Designing a minibinder for a DUF3037 domain-containing protein

The target is a DUF3037 domain-containing protein from Flavobacteriaceae, or possibly one domain of it.

Target sequence: MQDKVVYEYAVIRVVPKIEREEFVNIGLILFSKRKRFIKFDYIIHEEKIKGFCNDFDIEQLEQNLQSFAKICSGTKDGGPIAQLEADEKFRWITAIKSSSIQSSRPHPGFSDDLEKTFARLYDELVK

The 63-residue starting binder: QEYAFYGFSAEELKALLKKLKRVHERKLEKAREENDEEDLRLYRAWFKEFKKEVREALAELEQ

This is the structural model for those sequences.
Amino acid sequence: MQDKVVYEYAVIRVVPKIEREEFVNIGLILFSKRKRFIKFDYIIHEEKIKGFCNDFDIEQLEQNLQSFAKICSGTKDGGPIAQLEADEKFRWITAIKSSSIQSSRPHPGFSDDLEKTFARLYDELVK
Amino acid sequence: QEYAFYGFSAEELKALLKKLKRVHERKLEKAREENDEEDLRLYRAWFKEFKKEVREALAELEQ
């Protein structure tokens, strides 16, 4: 039996104008239930976003993404959701949150080093 | 914090409430054992606020 664990990840997207069905990848969330692992990181590609919508509210976007980061860190300032298990945090964050922030469907995989897997996926899909 | 529930079914929201209740009960028990009045106030306020948001979302789904 391999010494690997199942994980799931999703890409967090901004949708500057919903009617155009265009999006920019801006974040990654990954969890493993067995390891009680969850990680979220983001980068706001402001130039790309404003290329789709010049007057997009970047400040509001960053506030929303900071909230997701607090939830995943599990600190008290992340509120009640930050106190849940990793799989519940993942479901919460990857639900359709608004017309401007959406998630890819979850993608499963296997990993023996979740931090390394996160860093690779983040580099490939979000940076 | 405002919460958006667009992707949740009514059943998922109810299940989420049950899990939060259990977590908050454990946190309240620990705060009582440690005589931590600030944590008691915090966890009570959090559950009250979150429950209100979930009830409003459920009402919208059931109209």
């Amino acid at each position: 039996m391999q010494d690997k664990v199942v994980y799931e990840y999703a890409v967090i997207r901004v949708v500057p104008k919903i009617e155009r069905e265009e999006f920019v990848n801006i974040g990654l969330i990954l969890f493993s239930k067995r390891k009680r692992f969850i990680k979220f990181d983001y980068i706001i590609h402001e130039e790309k976003i404003k290329g789709f919508c010049n007057d997009f509210d970047i400040e509001q976007l960053e506030q929303n993404l900071q909230s997701f980061a607090k939830i995943c860190s599990g600190t008290k300032d992340g509120g009640p959701i930050a106190q849940l298990e990793a799989d519940e945090k993942f479901r919460w964050i990857t639900a359709i949150k608004s017309s401007s922030i959406q998630s890819s469907r979850p993608h499963p995989g296997f990993s023996d080093d979740l931090e390394k897997t996160f860093a690779r996926l983040y580099d490939e899909l979000v940076k | 914090q405002e919460y958006a529930f667009y992707g949740f079914s009514a059943e998922e929201l109810k299940a989420l409430l049950k899990k939060l209740k259990r977590v908050h009960e454990r946190k309240l028990e620990k705060a009582r054992e440690e005589n931590d009045e600030e944590d008691l106030r915090l966890y009570r306020a959090w559950f009250k606020e979150f429950k209100k948001e979930v009830r409003e979302a459920l009402a919208e789904l059931e109209q």

The target's site comprises helical residues P80, I81, Q83, E88, R91, W92 and A95, and loop residues K76, D77, G79, L84, I96 and K97. All structures and binding effects here are computed, not measured.

Each variant mutates the working design, the best binder so far. The starting binder has no reliably predicted position on the target, so its contacts are unknown.

1. Problem: True or false: F5M + W46A, which replaces aromatic residues in the binder's opening loop and helix 2, is predicted to outperform the working design. Solution: False, the two roughly tie. Flexible methionine and small alanine leave the docking uncertain, and neither is kept.

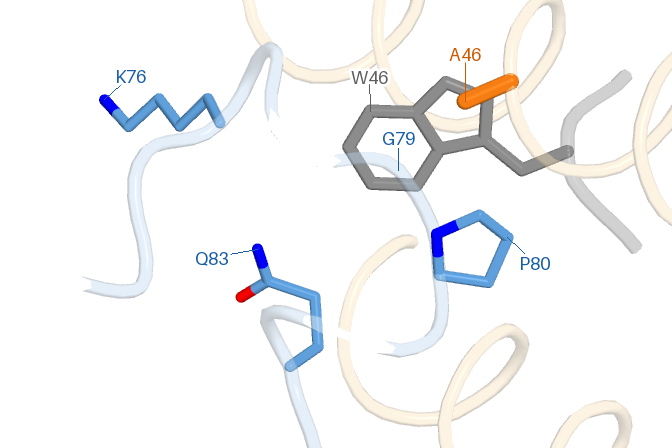
W46A near target K76, G79, P80 and Q83, with the old side chain gray, the new one orange and target residues blue. Throughout, dashed lines are the polar contacts of just the one model drawn; the text follows the consensus of the predictions, so the two can differ.

2. Problem: Characterise the effect of F5K + Y43F, which adds a positive charge to the loop and removes a hydroxyl from helix 2. Solution: Neutral: predicted binding is essentially unaltered. No contacts can be assigned, and the working design stays.

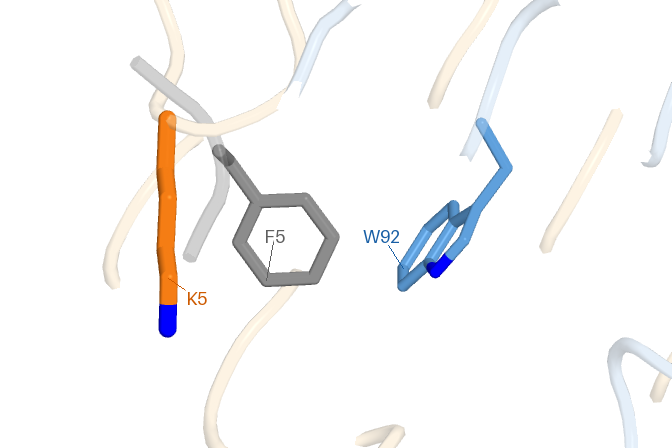
F5K beside target W92.

3. Problem: Would F5L + L42V, giving smaller hydrophobic side chains in the loop and helix 2, be a gain or a loss? Solution: Neither, by prediction. The binder still lacks a dependable placement, and both mutations are dropped.

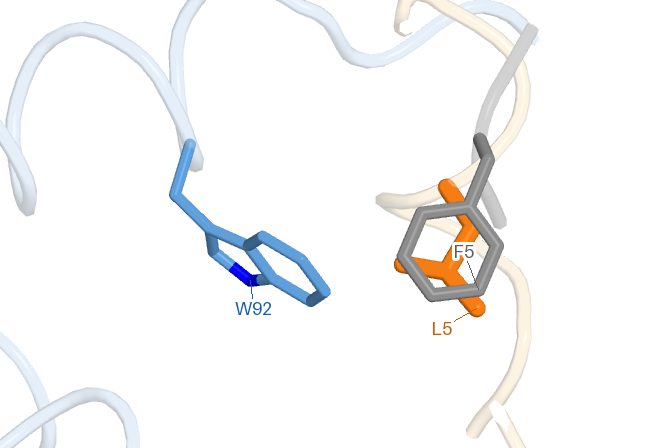
F5L beside target W92.

4. Problem: Would ordering K19N + K27Q, which turns two helix 1 lysines into neutral amides, give a better binder? Solution: No, a roughly equivalent one is expected. Shedding these charges does not settle the docking, so the lysines stay.

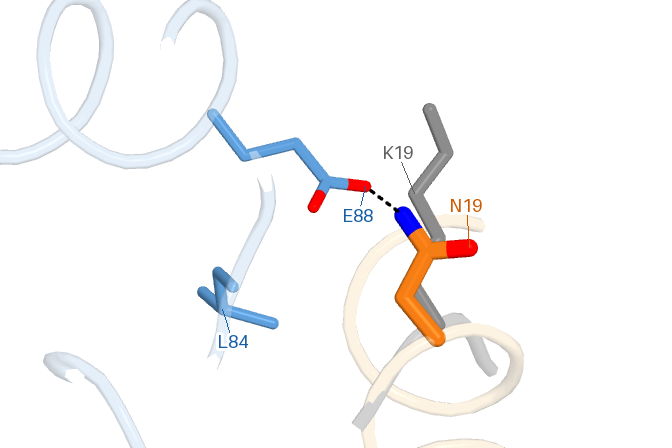
K19N with target L84 and E88.

5. Problem: Determine whether binding rises after L20E + L42I, in helices 1 and 2 respectively. Solution: No, predicted binding falls, and the variant is discarded. There are no reliable contacts to explain this. Glutamate may be costly where leucine offered a hydrophobic surface, but its effect is not isolated.

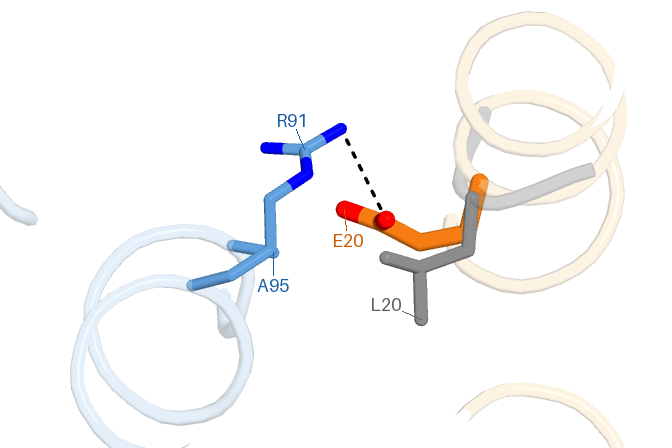
L20E with target R91 and A95, the old binder overlaid on the new pose.

6. Problem: True or false: G7Y + L16W, adding large rings to the loop and helix 1, would outperform the working design. Solution: False, they are predicted to be about level. The extra aromatic surface yields no definite interface and is not retained.

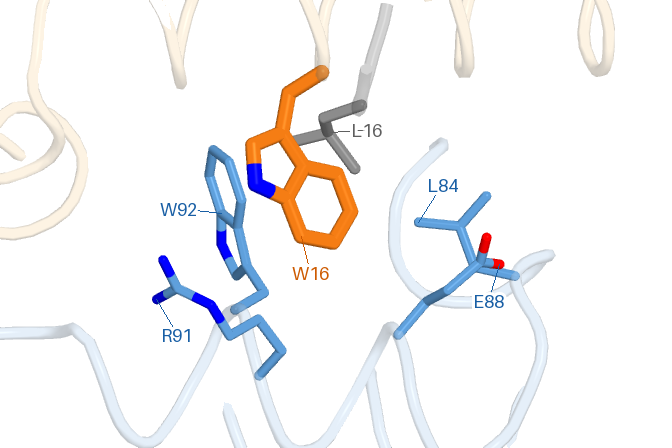
L16W with target L84, E88, R91 and W92.

7. Problem: Characterise the effect of Y6L + L16F, which removes a ring from the loop and adds one to helix 1. Solution: Neutral: modelled binding hardly moves. The contacts remain unknown and the working design stands.

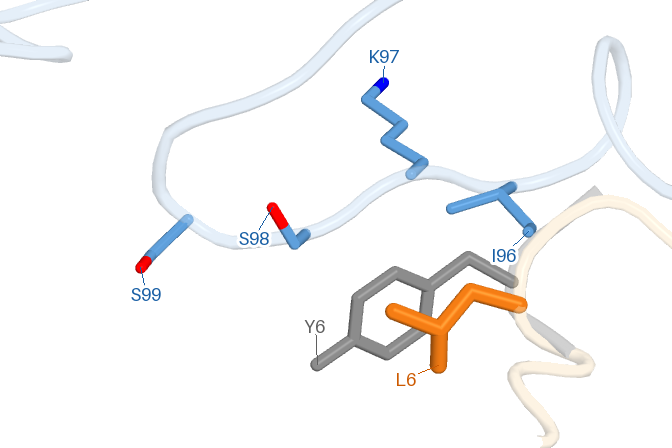
Y6L with target I96, K97, S98 and S99.

8. Problem: Would A4R + Y6N, making the loop more polar, be a gain or a loss? Solution: Neither is predicted. Both new residues can form hydrogen bonds, but no partner can be identified with confidence, and neither is kept.

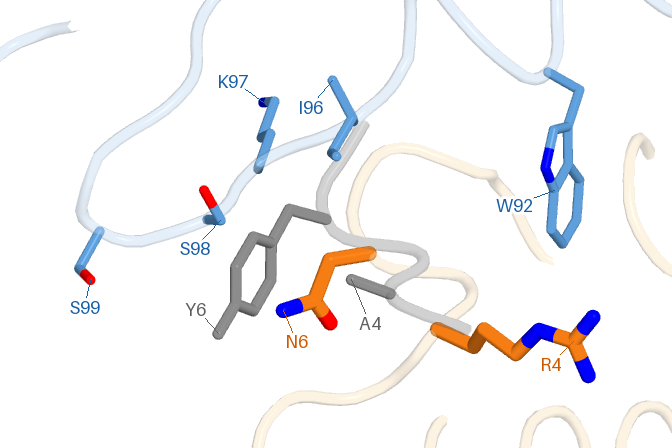
A4R + Y6N with target W92 and I96 through S99.

9. Problem: Would Q1L + L20R, at the binder's N terminus and in helix 1, give a better binder? Solution: No, a worse one is predicted, and it is set aside. The docking is again uncertain. Since variants with either charge at position 20 lose ground, the missing leucine is a plausible common cause.

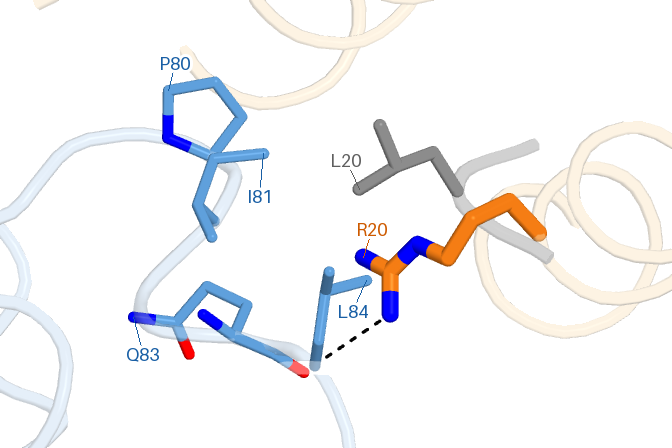
L20R with target P80, I81, Q83 and L84.

10. Problem: Determine whether binding rises after Q1R + L16F, a charged first residue plus a ring in helix 1. Solution: No, computed binding stays about flat, with no trustworthy contacts, so nothing carries forward. As in variant 7, phenylalanine at position 16 seems tolerated without helping.

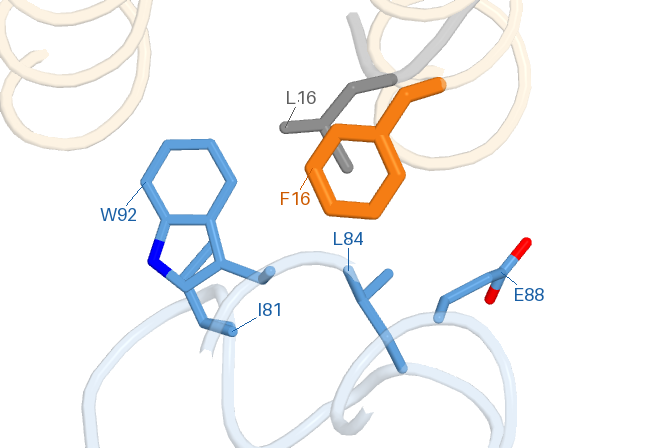
L16F with target I81, L84, E88 and W92.

11. Problem: True or false: K19I + F50W, removing a helix 1 charge and enlarging a helix 2 ring, would outperform the working design. Solution: False, it is predicted to underperform and is dropped. No contacts are secure enough to say why. Tryptophan might be too bulky, or branched isoleucine might suit the helix less well than lysine.

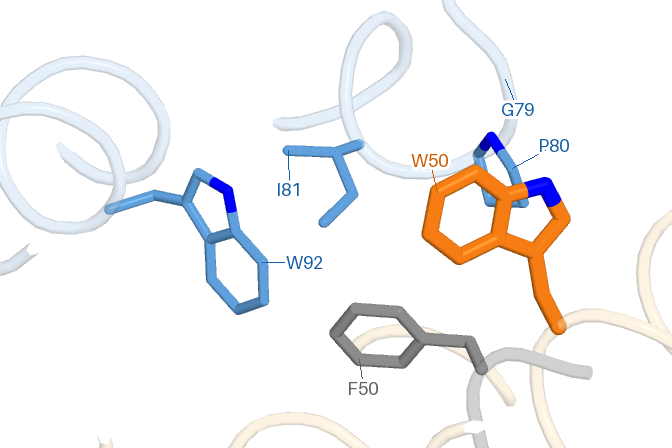
F50W with target G79, P80, I81 and W92.

12. Problem: Characterise the effect of Q1F + L20A, an aromatic N-terminal residue plus a shortened side chain in helix 1. Solution: Unfavourable: predicted binding suffers, and the working design stays. Contacts remain unresolved, but glutamate, arginine and alanine at position 20 all accompany losses. This suggests that leucine's hydrophobic bulk matters, though each variant carries a second mutation.

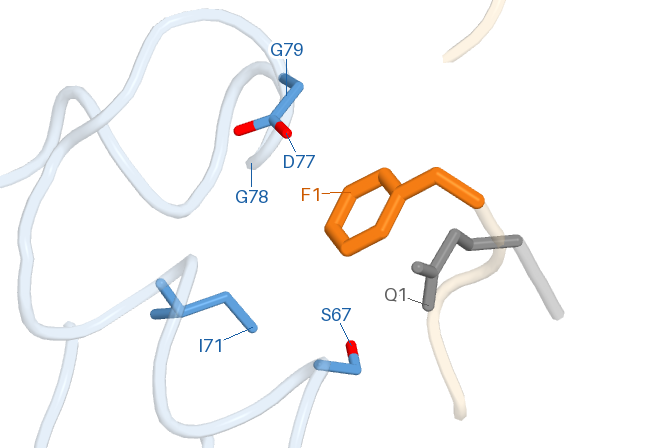
Q1F with target S67, I71, D77, G78 and G79.

13. Problem: Would Q1D + Y3V, adding an acid to the loop and removing a ring, be a gain or a loss? Solution: Neither: the prediction is much the same. The binder's placement is still doubtful, and neither mutation is adopted.

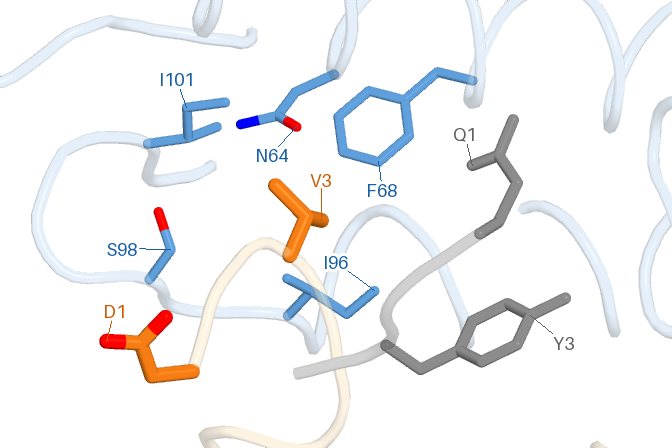
Q1D + Y3V with target N64, F68, I96, S98 and I101, the old binder overlaid on the new pose.

14. Problem: Binder F8 in the loop and W46 in helix 2 have no established partners. Would ordering F8Y + W46Q give a better binder? Solution: Yes, a far better one by prediction, and it becomes the working design. The binder now docks in a defined way. Its Y8 rests against target R91, W92 and A95 and hydrogen-bonds to the backbone of W92. Its Q46 hydrogen-bonds to the backbone of target K76 and lies against G79. Tyrosine adds a hydroxyl while keeping a ring, and glutamine offers an amide on a slim, flexible arm, so the pair may anchor the binder at two separate parts of the site. Neither can be credited alone, although the tie in variant 1 suggests that merely removing W46 is insufficient.

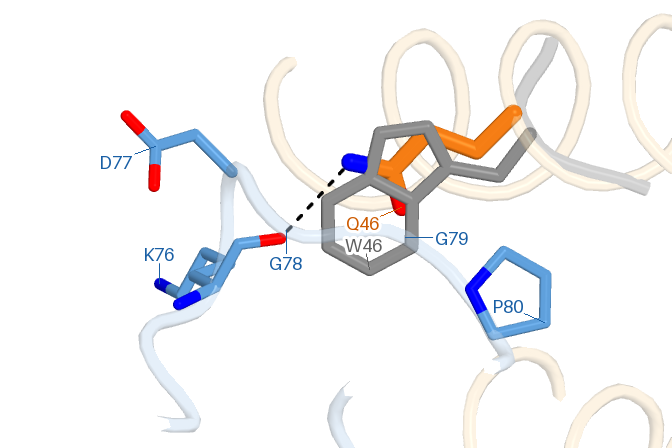
W46Q with target K76 through P80, the old binder overlaid on the new pose.

15. Problem: Binder K27, in helix 1, touches target Q83, while binder Q46, in helix 2, bonds to the target's K76 backbone and touches G79. Determine whether binding rises after K27I + Q46N. Solution: No, predicted binding falls sharply, so K27 and Q46 stay. The binder docks differently, with I27 against target P80 and N46 against target W92 and I96. Asparagine is one methylene shorter than glutamine and may be unable to reach the K76 backbone. Replacing the long lysine with branched isoleucine could also drive the rearrangement.

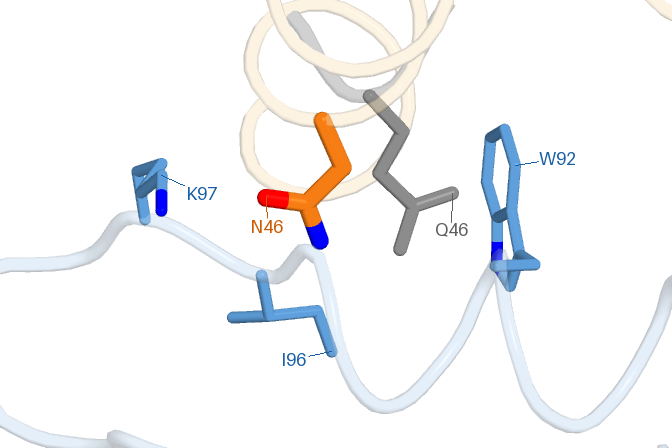
Q46N with target W92, I96 and K97, the old binder overlaid on the new pose.

16. Problem: Binder E12, in helix 1, forms a salt bridge with target R91, and binder F47, in helix 2, just grazes target P80. True or false: E12S + F47L would outperform the working design. Solution: True, it is predicted to bind better, and both mutations are kept. S12 hydrogen-bonds to target R91, while L47 has no consistent partner on the target. The binder shifts, bringing its F5, K19 and V23 against target W92, E88 and L84 respectively. Meanwhile binder L16 leaves target L84, and binder Y43 leaves target K76. The smaller side chains may allow a better overall fit that outweighs the lost salt bridge, but their contributions cannot be separated.

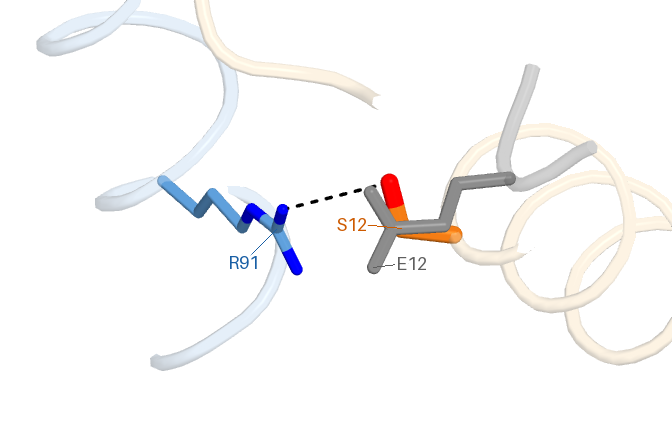
E12S beside target R91.

The best design overall is variant 16, carrying F8Y + E12S + W46Q + F47L. It is predicted to bind far better than the start, through a confidently modelled interface.

Final sequence: QEYAFYGYSAESLKALLKKLKRVHERKLEKAREENDEEDLRLYRAQLKEFKKEVREALAELEQ

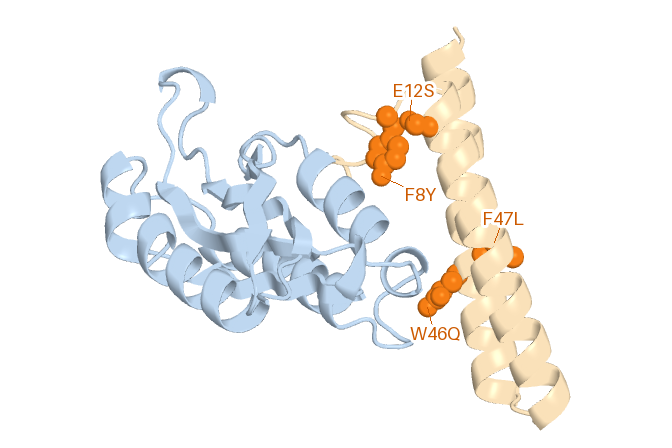
The final complex, with the target pale blue, the binder pale orange and side chains that differ from the start as orange spheres.

For this target, the predictions favour hydrophobic packing flanked by hydrogen bonds to its backbone. Binder L20 covers target P80 and L84, binder F50 meets P80, I81 and W92, and binder F5, Y8 and L16 gather around target W92. The backbone bonds come from a hydroxyl-bearing aromatic residue at binder position 8 and a glutamine-length amide at 46. Target R91 takes hydrogen bonds from the binder's small, polar S12 and its G7 backbone, and leucine suffices at binder position 47.

Around this centre, binder Y3 and Y6 contact target I96 and K97 respectively, binder V23, H24, K27 and Y43 surround target Q83, and binder D39 forms a salt bridge with target K76.

The predictions argue against a charged or very small residue at binder position 20, against K19I + F50W, and especially against K27I + Q46N. All of these cautions rest on paired mutations, and the first two come from designs whose docking is uncertain.